# Reading a minibinder's interface with a Weissella UPF0473 protein

The surface this binder covers on UPF0473 protein IV68_GL000491, from Weissella, spans several strands, one face of a helix and loops rich in acidic residues.

The target sequence is: MNDEQDIITLYDENGDEELFEVLFTFHNDDYNRDYIIVYPAGADPDEGTVDMYPFIFNAPKEDDGTEGTFDEIEDDAEFAMVEAALNQYLDEMDAKD

The 63-residue starting binder is: SLSSDYLIFWRVRPDEEGKRRIVAIIISEGGRARAVSLAELIRFLEENPELAARPPFRKVLEQ

Predicted structure:
């Protein structure tokens, strides 16, 4: 447990909620987008199998008072780029152990 | 069809040396998960152009 976990709630179309913890975020200048990688709350990313979900993160604007939103990544090259970012993150975590 | 409720994610697990590796790309449709290769993912998106044109699943942050 390194620091305060950011917990987000995602809702399906039936209104059922699922809780996720943030693994990390990053920005890509080529796409001019922010990305977030999350995993199911209660999973331990240091042990066993963990399912990791990528989204585009749209930050809230200060003056409109809204929370941020998430979008699915639908572009093949964009998905591959985020996969490479996850691989790099995992390599860095493993190197510290 | 209920093609609007897709999730695409990576399954990550330790290998024999303890290094965390992406072992699968998963497409989940209506709660039914299927492991695919990248080539299969590309064909899936090509065969379902509505998914490429809009997000299949929208998330809302809770207050």
């Amino acid at each position: 447990m390194n620091d305060e976990q950011d917990i987000i709630t995602l809702y399906d179309e039936n209104g059922d909620e699922e809780l996720f913890e943030v693994l990390f975020t990053f920005h890509n200048d080529d796409y001019n987008r922010d990305y977030i990688i999350v995993y199911p709350a209660g999973a331990d990313p240091d042990e066993g199998t963990v399912d990791m979900y990528p989204f585009i993160f749209n930050a809230p604007k200060e003056d409109d008072g809204t929370e941020g939103t998430f979008d699915e990544i639908e572009d093949d090259a964009e998905f591959a780029m985020v996969e490479a970012a996850l691989n790099q993150y995992l390599d860095e975590m493993d190197a510290k152990d | 069809s209920l093609s609007s409720d897709y999730l695409i994610f990576w399954r990550v697990r330790p290998d024999e040396e303890g290094k965390r590796r992406i072992v699968a790309i998963i497409i989940s449709e209506g709660g039914r998960a299927r492991a695919v290769s990248l080539a299969e993912l590309i064909r899936f998106l090509e065969e379902n152009p509505e998914l490429a044109a809009r997000p299949p699943f929208r998330k809302v942050l809770e207050q």

All structures and binding outcomes here are computed predictions, not measurements. Each mutant is compared with the parent, the best design so far, and its mutations carry forward only if it becomes the new parent. Mutations always belong to the binder.

## The first strand and the C-terminal strand

Binder W10 makes a backbone hydrogen bond with target M52 and nestles among P54, F79, V82, E83 and L86, while binder D5 and P55 only graze the target. Do D5S, W10A and P55E improve complementarity?

No, predicted binding is far worse, and no reliable pose emerges. Removing the large ring probably empties a hydrophobic pocket, though the other mutations may contribute.

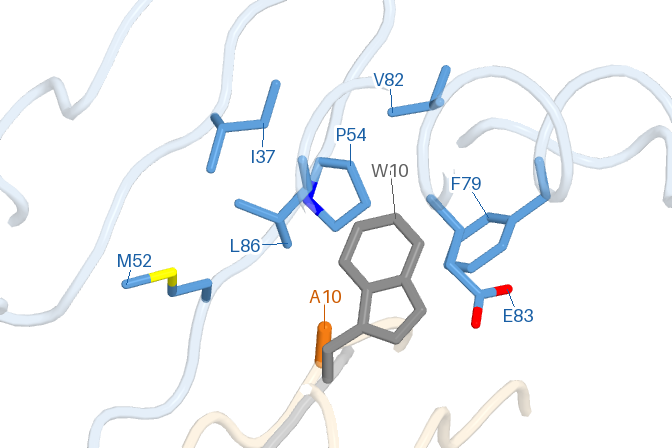
W10A is shown with the old side chain gray, the new one orange, and target residues including M52, F79 and L86 blue. These views use one predicted model apiece and draw its polar contacts as dashes; some don't hold up in repeat predictions, and the text doesn't count them.

What is the expected effect of W10F, in the same pocket, together with R54E and P55D, where the old residues brush target E74 and D71/E72 respectively?

Binding is expected to stay about the same. F10 keeps the backbone bond and most of the packing, losing target V82, while binder D55 sits near the like charge of target D71. A smaller aromatic ring seems adequate in this combination.

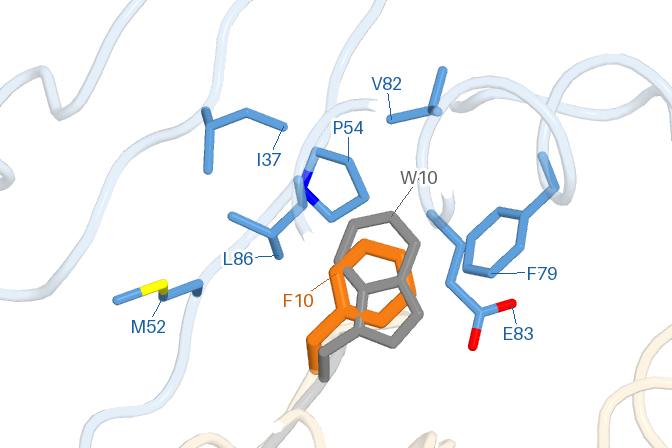
W10F is shown among target M52, P54, F79, V82, E83 and L86.

Binder V60 lightly touches target T9 and Y11, and binder L61 rests on target E67. Will V60S and L61R let the binder engage more strongly?

No, about as strongly in the prediction. S60 still grazes target Y11, R61 finds no lasting partner, and binder K59 leaves target F70. These contacts may contribute little in this parent.

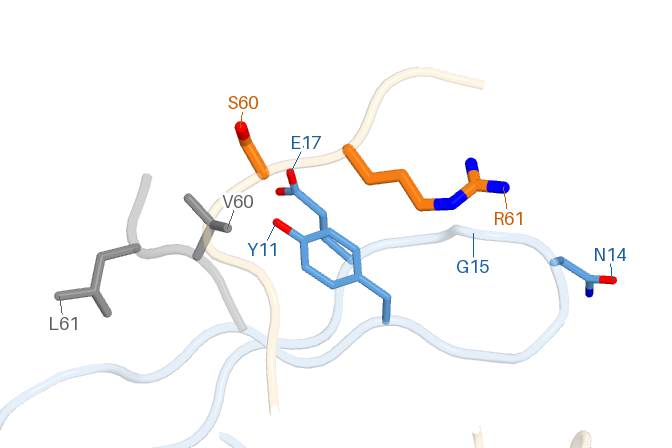
V60S and L61R are shown near target Y11, N14, G15 and E17, with the old binder laid onto the new pose.

## Around the target helix

Binder K19, on the second strand, just reaches D94 at the end of the target helix. Does K19R improve the fit?

Yes, predicted binding improves, and this mutant becomes the parent. R19 also makes only glancing contact with D94, so the contacts do not explain the gain.

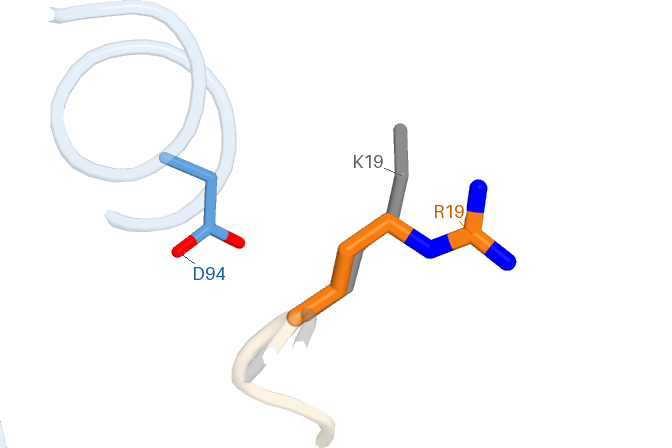
K19R is shown beside target D94.

In this parent, binder W10 also hydrogen-bonds to target E83, while binder loop residue P56 has no steady partner. What should we expect from W10V with P56F?

Binding is expected to fall sharply, with no dependable pose. Valine is hydrophobic but probably too short to fill the space a ring occupies. Losing the proline could also change the loop.

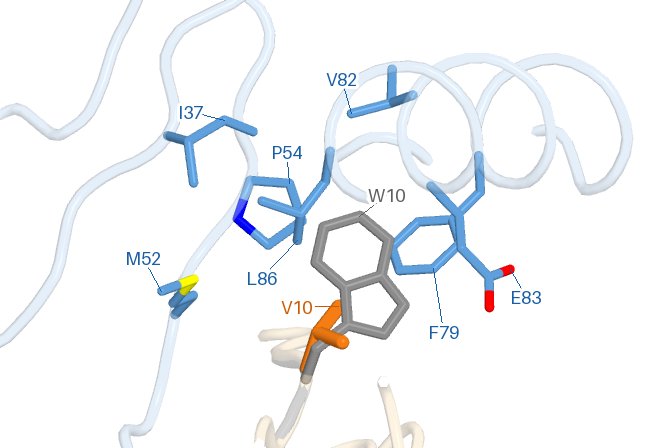
W10V is shown with target M52, P54, F79, E83 and L86.

Binder I8 lies against target F79, binder K59 rests on target I8 and F70, and binder D5 makes no stable contact. Will D5A, I8R and K59Y strengthen engagement?

No, predicted engagement is far weaker, and the binder cannot be placed with confidence. A charge beside F79 or a bulky ring at position 59 could be responsible, but this mutant cannot separate them.

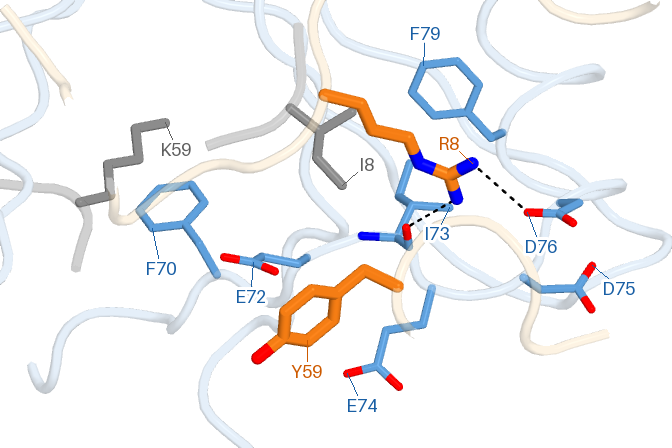
I8R and K59Y are shown with target F70, E72, I73 and F79.

Does I8Y alone, replacing the first-strand isoleucine against target F79, improve complementarity?

No, modelled binding worsens. Y8 keeps the F79 contact and adds hydrogen bonds to target E72 and the backbone of I73. Those bonds may not repay the cost of fitting a larger, more polar side chain where a compact hydrophobic one sits.

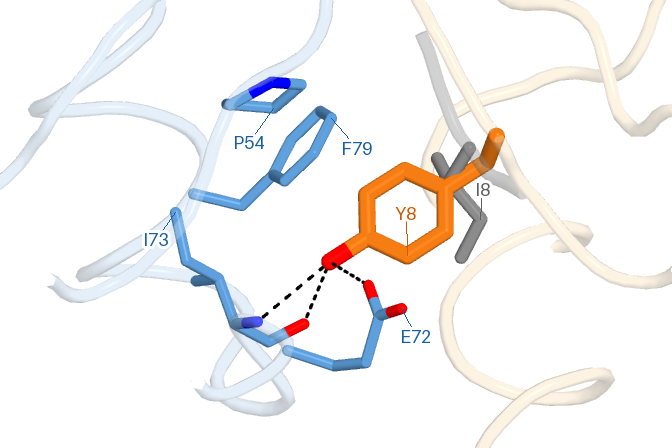
I8Y is shown among target P54, E72, I73 and F79.

L45, on the binder's first helix, leans on target E74. What is the expected effect of L45D?

Little change in binding is expected. D45 lies against target D76 despite their like charges. Binder W10 loses its bond to target E83, among other losses, while binder P56 gains contact with target E72. This edge of the interface appears able to adjust.

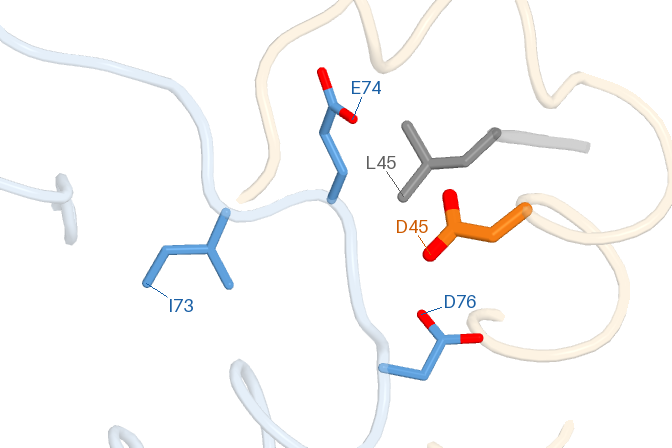
L45D is shown near target I73, E74 and D76.

Binder F9 covers target D51 and Y53. Binder R20 forms salt bridges with target D46 and D94 and lies along L90 and M93. Will F9Y and R20H give a stronger hold?

No, the predicted hold is about the same. Y9 keeps the same partners. H20 retains the helix packing and trades the salt bridges for hydrogen bonds to target D94 and the backbone of P45 and D46, which may compensate.

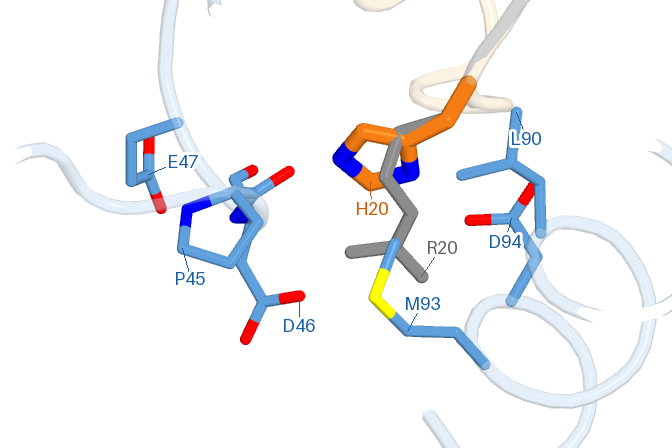
R20H is shown with target P45, D46, L90, M93 and D94.

## Along the paired strands

Binder W10 fills its pocket, and binder R13, farther along the strand, touches target T49. Do W10L and R13P improve complementarity?

No, computed binding is much worse, and no convincing pose remains. Leucine lacks the broad aromatic face, and proline lacks the backbone NH used in strand pairing, so either could be at fault.

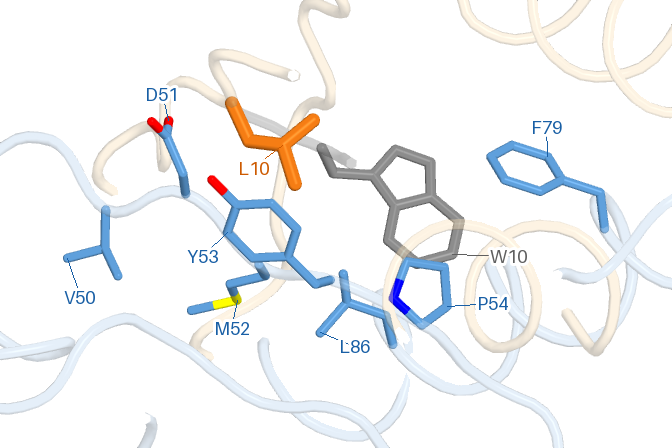
W10L is shown near target M52, P54, F79 and L86, with the mutant laid onto the earlier design's pose.

Binder F9 sits over target D51 and Y53, and binder K59 against target I8 and F70. What is the expected effect of F9Y with K59A?

Binding is expected to improve greatly, and both mutations enter the parent. Y9 keeps its partners, while A59 forms a backbone hydrogen bond with target G68 and fits against T69 and F70. Binder L2 also gains target L10, D12 and E17. The small alanine may let the strands pair more closely. The earlier neutral mutant containing F9Y supports that reading, although K59A is never tested alone.

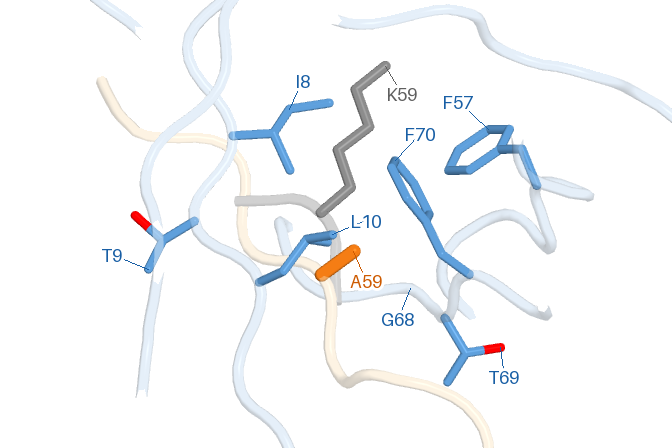
K59A is shown among target I8, G68, T69 and F70.

Binder P14 touches target G48, and binder I42 touches target D76. Binder F57 lies among target L10, D12, F55 and E72, with a backbone bond to F70. Will P14Q, I42R and F57Y let the binder engage more strongly?

Yes, more strongly in the prediction, and all three carry forward. Q14 hydrogen-bonds to the backbone of target D46 and G48, R42 forms a salt bridge with target D76, and Y57 preserves the old contacts. Longer strand pairing and better charge matching are both plausible causes, but neither is isolated.

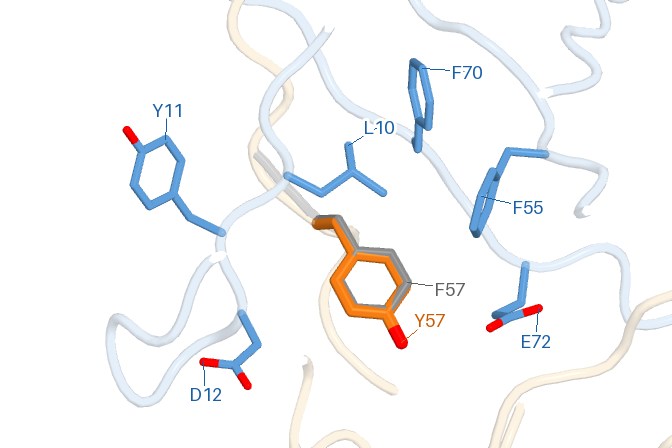
F57Y is shown with target L10, D12, F55, F70 and E72.

Binder W10 and L41 both press on target F79, from the first strand and first helix respectively. Do W10L and L41M improve the fit?

No, predicted binding worsens greatly, leaving no trustworthy pose. L41M may share the blame, but every mutant without an aromatic ring at position 10 fares badly, which suggests that the pocket needs one.

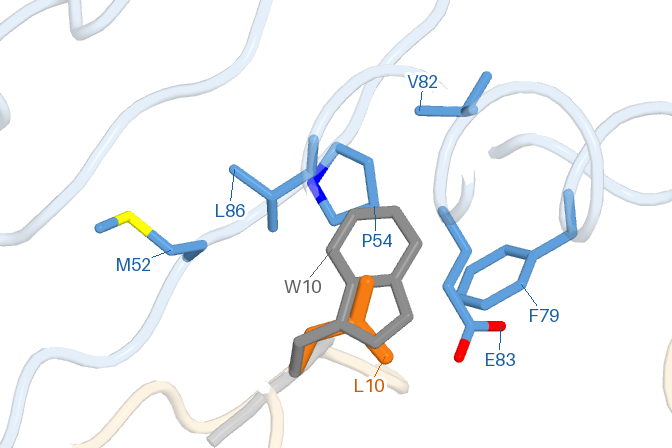
W10L is shown among target M52, P54, F79, V82, E83 and L86.

Binder V12 pairs with the backbone of target V50 and touches M52 and L90. Binder V60 pairs with target T9 and touches Y11 and E67, while binder R19 rests on target D94. What should V12L, R19H and V60Y do to binding?

They are expected to diminish it severely, and the pose becomes uncertain. Valine favors strands, and larger replacements may crowd these paired segments, though losing the arginine could matter too.

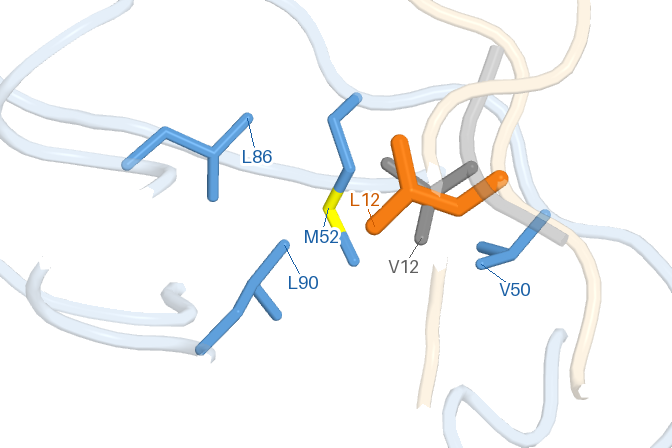
V12L is shown with target V50, M52, L86 and L90.

Binder R11 touches target T49 and forms a salt bridge with D51, while binder A59 sits against target G68, T69 and F70. Will R11Y and A59M tighten engagement?

No, modelled engagement is far weaker, with no reliable placement. The lost salt bridge and the return of a long side chain at position 59 are both reasonable suspects.

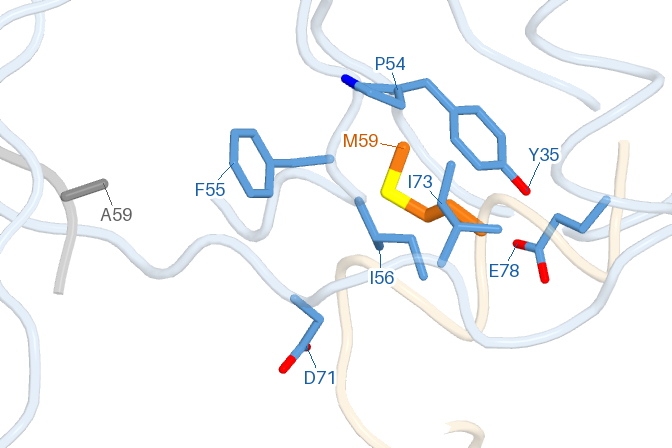
A59M is shown with target Y35, P54, F55, D71 and I73, with the mutant laid onto the earlier design's pose.

## The acidic rim and the binder's first helix

Does R19A, which shortens the side chain resting on target D94, improve complementarity?

No, predicted binding worsens. A19 hardly reaches D94, and a new salt bridge between binder R54 and target E74 apparently does not make up for it. Arginine outranks both alanine and lysine here, perhaps because its long reach and broad charged group suit this acidic patch.

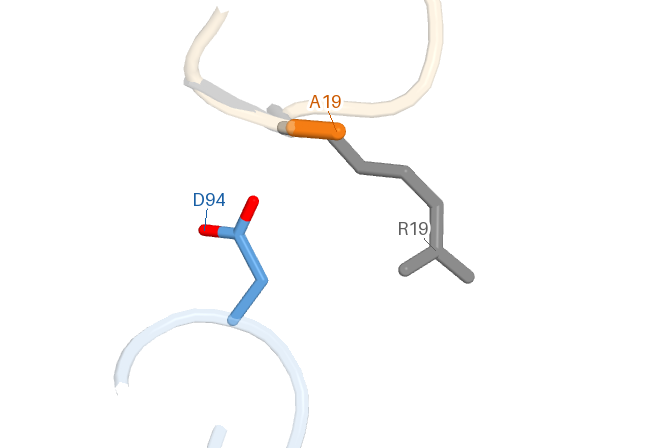
R19A is shown beside target D94.

Binder R58 pairs with the backbone of target Y11, lies against that residue and forms a salt bridge with target E67. What is the expected effect of R58G?

Binding is expected to drop steeply. G58 holds no lasting contact, and binder S1 and L2 lose contacts with target E17, L10 and E18. Glycine removes the side chain and loosens the backbone, so R58 probably steadies both its own strand and the binder's N-terminus.

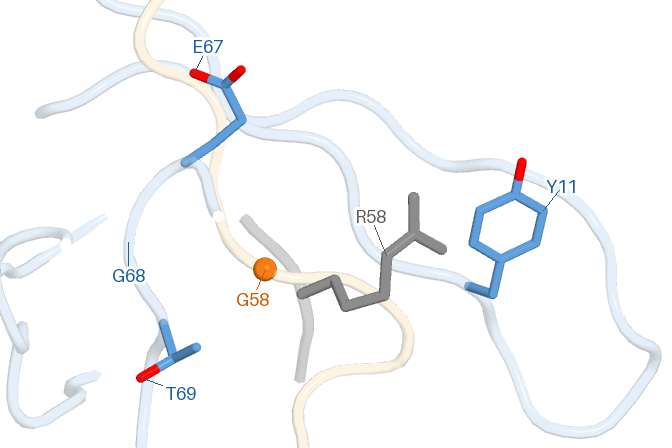
R58G is shown with target Y11, E67, G68 and T69.

Binder R19, L38 and L41 meet the target helix at D94, A80 and F79 respectively. Will R19I, L38F and L41D let the binder engage more strongly?

No, far less strongly in the prediction, and no credible pose is found. A carboxylate against F79, crowding at A80 and loss of the arginine could each contribute.

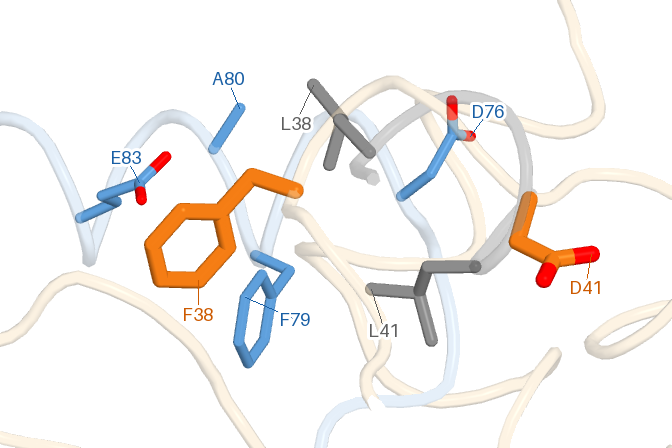
L38F and L41D are shown near target D76, F79, A80 and E83, with the mutant laid onto the earlier design's pose.

## The whole interface

The best design in the series carries F9Y, P14Q, K19R, I42R, F57Y and K59A. Its predicted binding is far better than the starting binder's, and its interface is modelled with confidence.

Its sequence is: SLSSDYLIYWRVRQDEEGRRRIVAIIISEGGRARAVSLAELRRFLEENPELAARPPYRAVLEQ

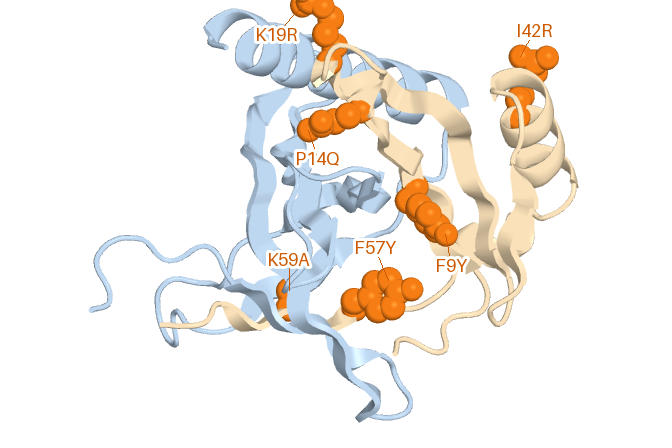
The final complex is shown with the target pale blue, the binder pale orange and the side chains that differ from the start as orange spheres.

The predictions favor a binder that pairs its strands with the target's and covers the hydrophobic face of the target helix. Binder position 10 calls for an aromatic ring, with tryptophan retained and phenylalanine apparently tolerated. Beside target F79, isoleucine is preferred to tyrosine at binder position 8, and leucine remains the safest choice at 41.

Along the paired strands, the predictions favor arginine at binder position 58. Combined mutants also point, less certainly, to alanine at 59, valine at 12 and 60, and a residue with a backbone NH, such as glutamine, at 14. The acidic rim suits arginine at binder position 19, and possibly at 11 and 42.

The changes to avoid in the binder are a nonaromatic residue at 10, glycine at 58 and alanine at 19, and probably also bulk at 59, proline within the paired stretch and charged side chains against target F79.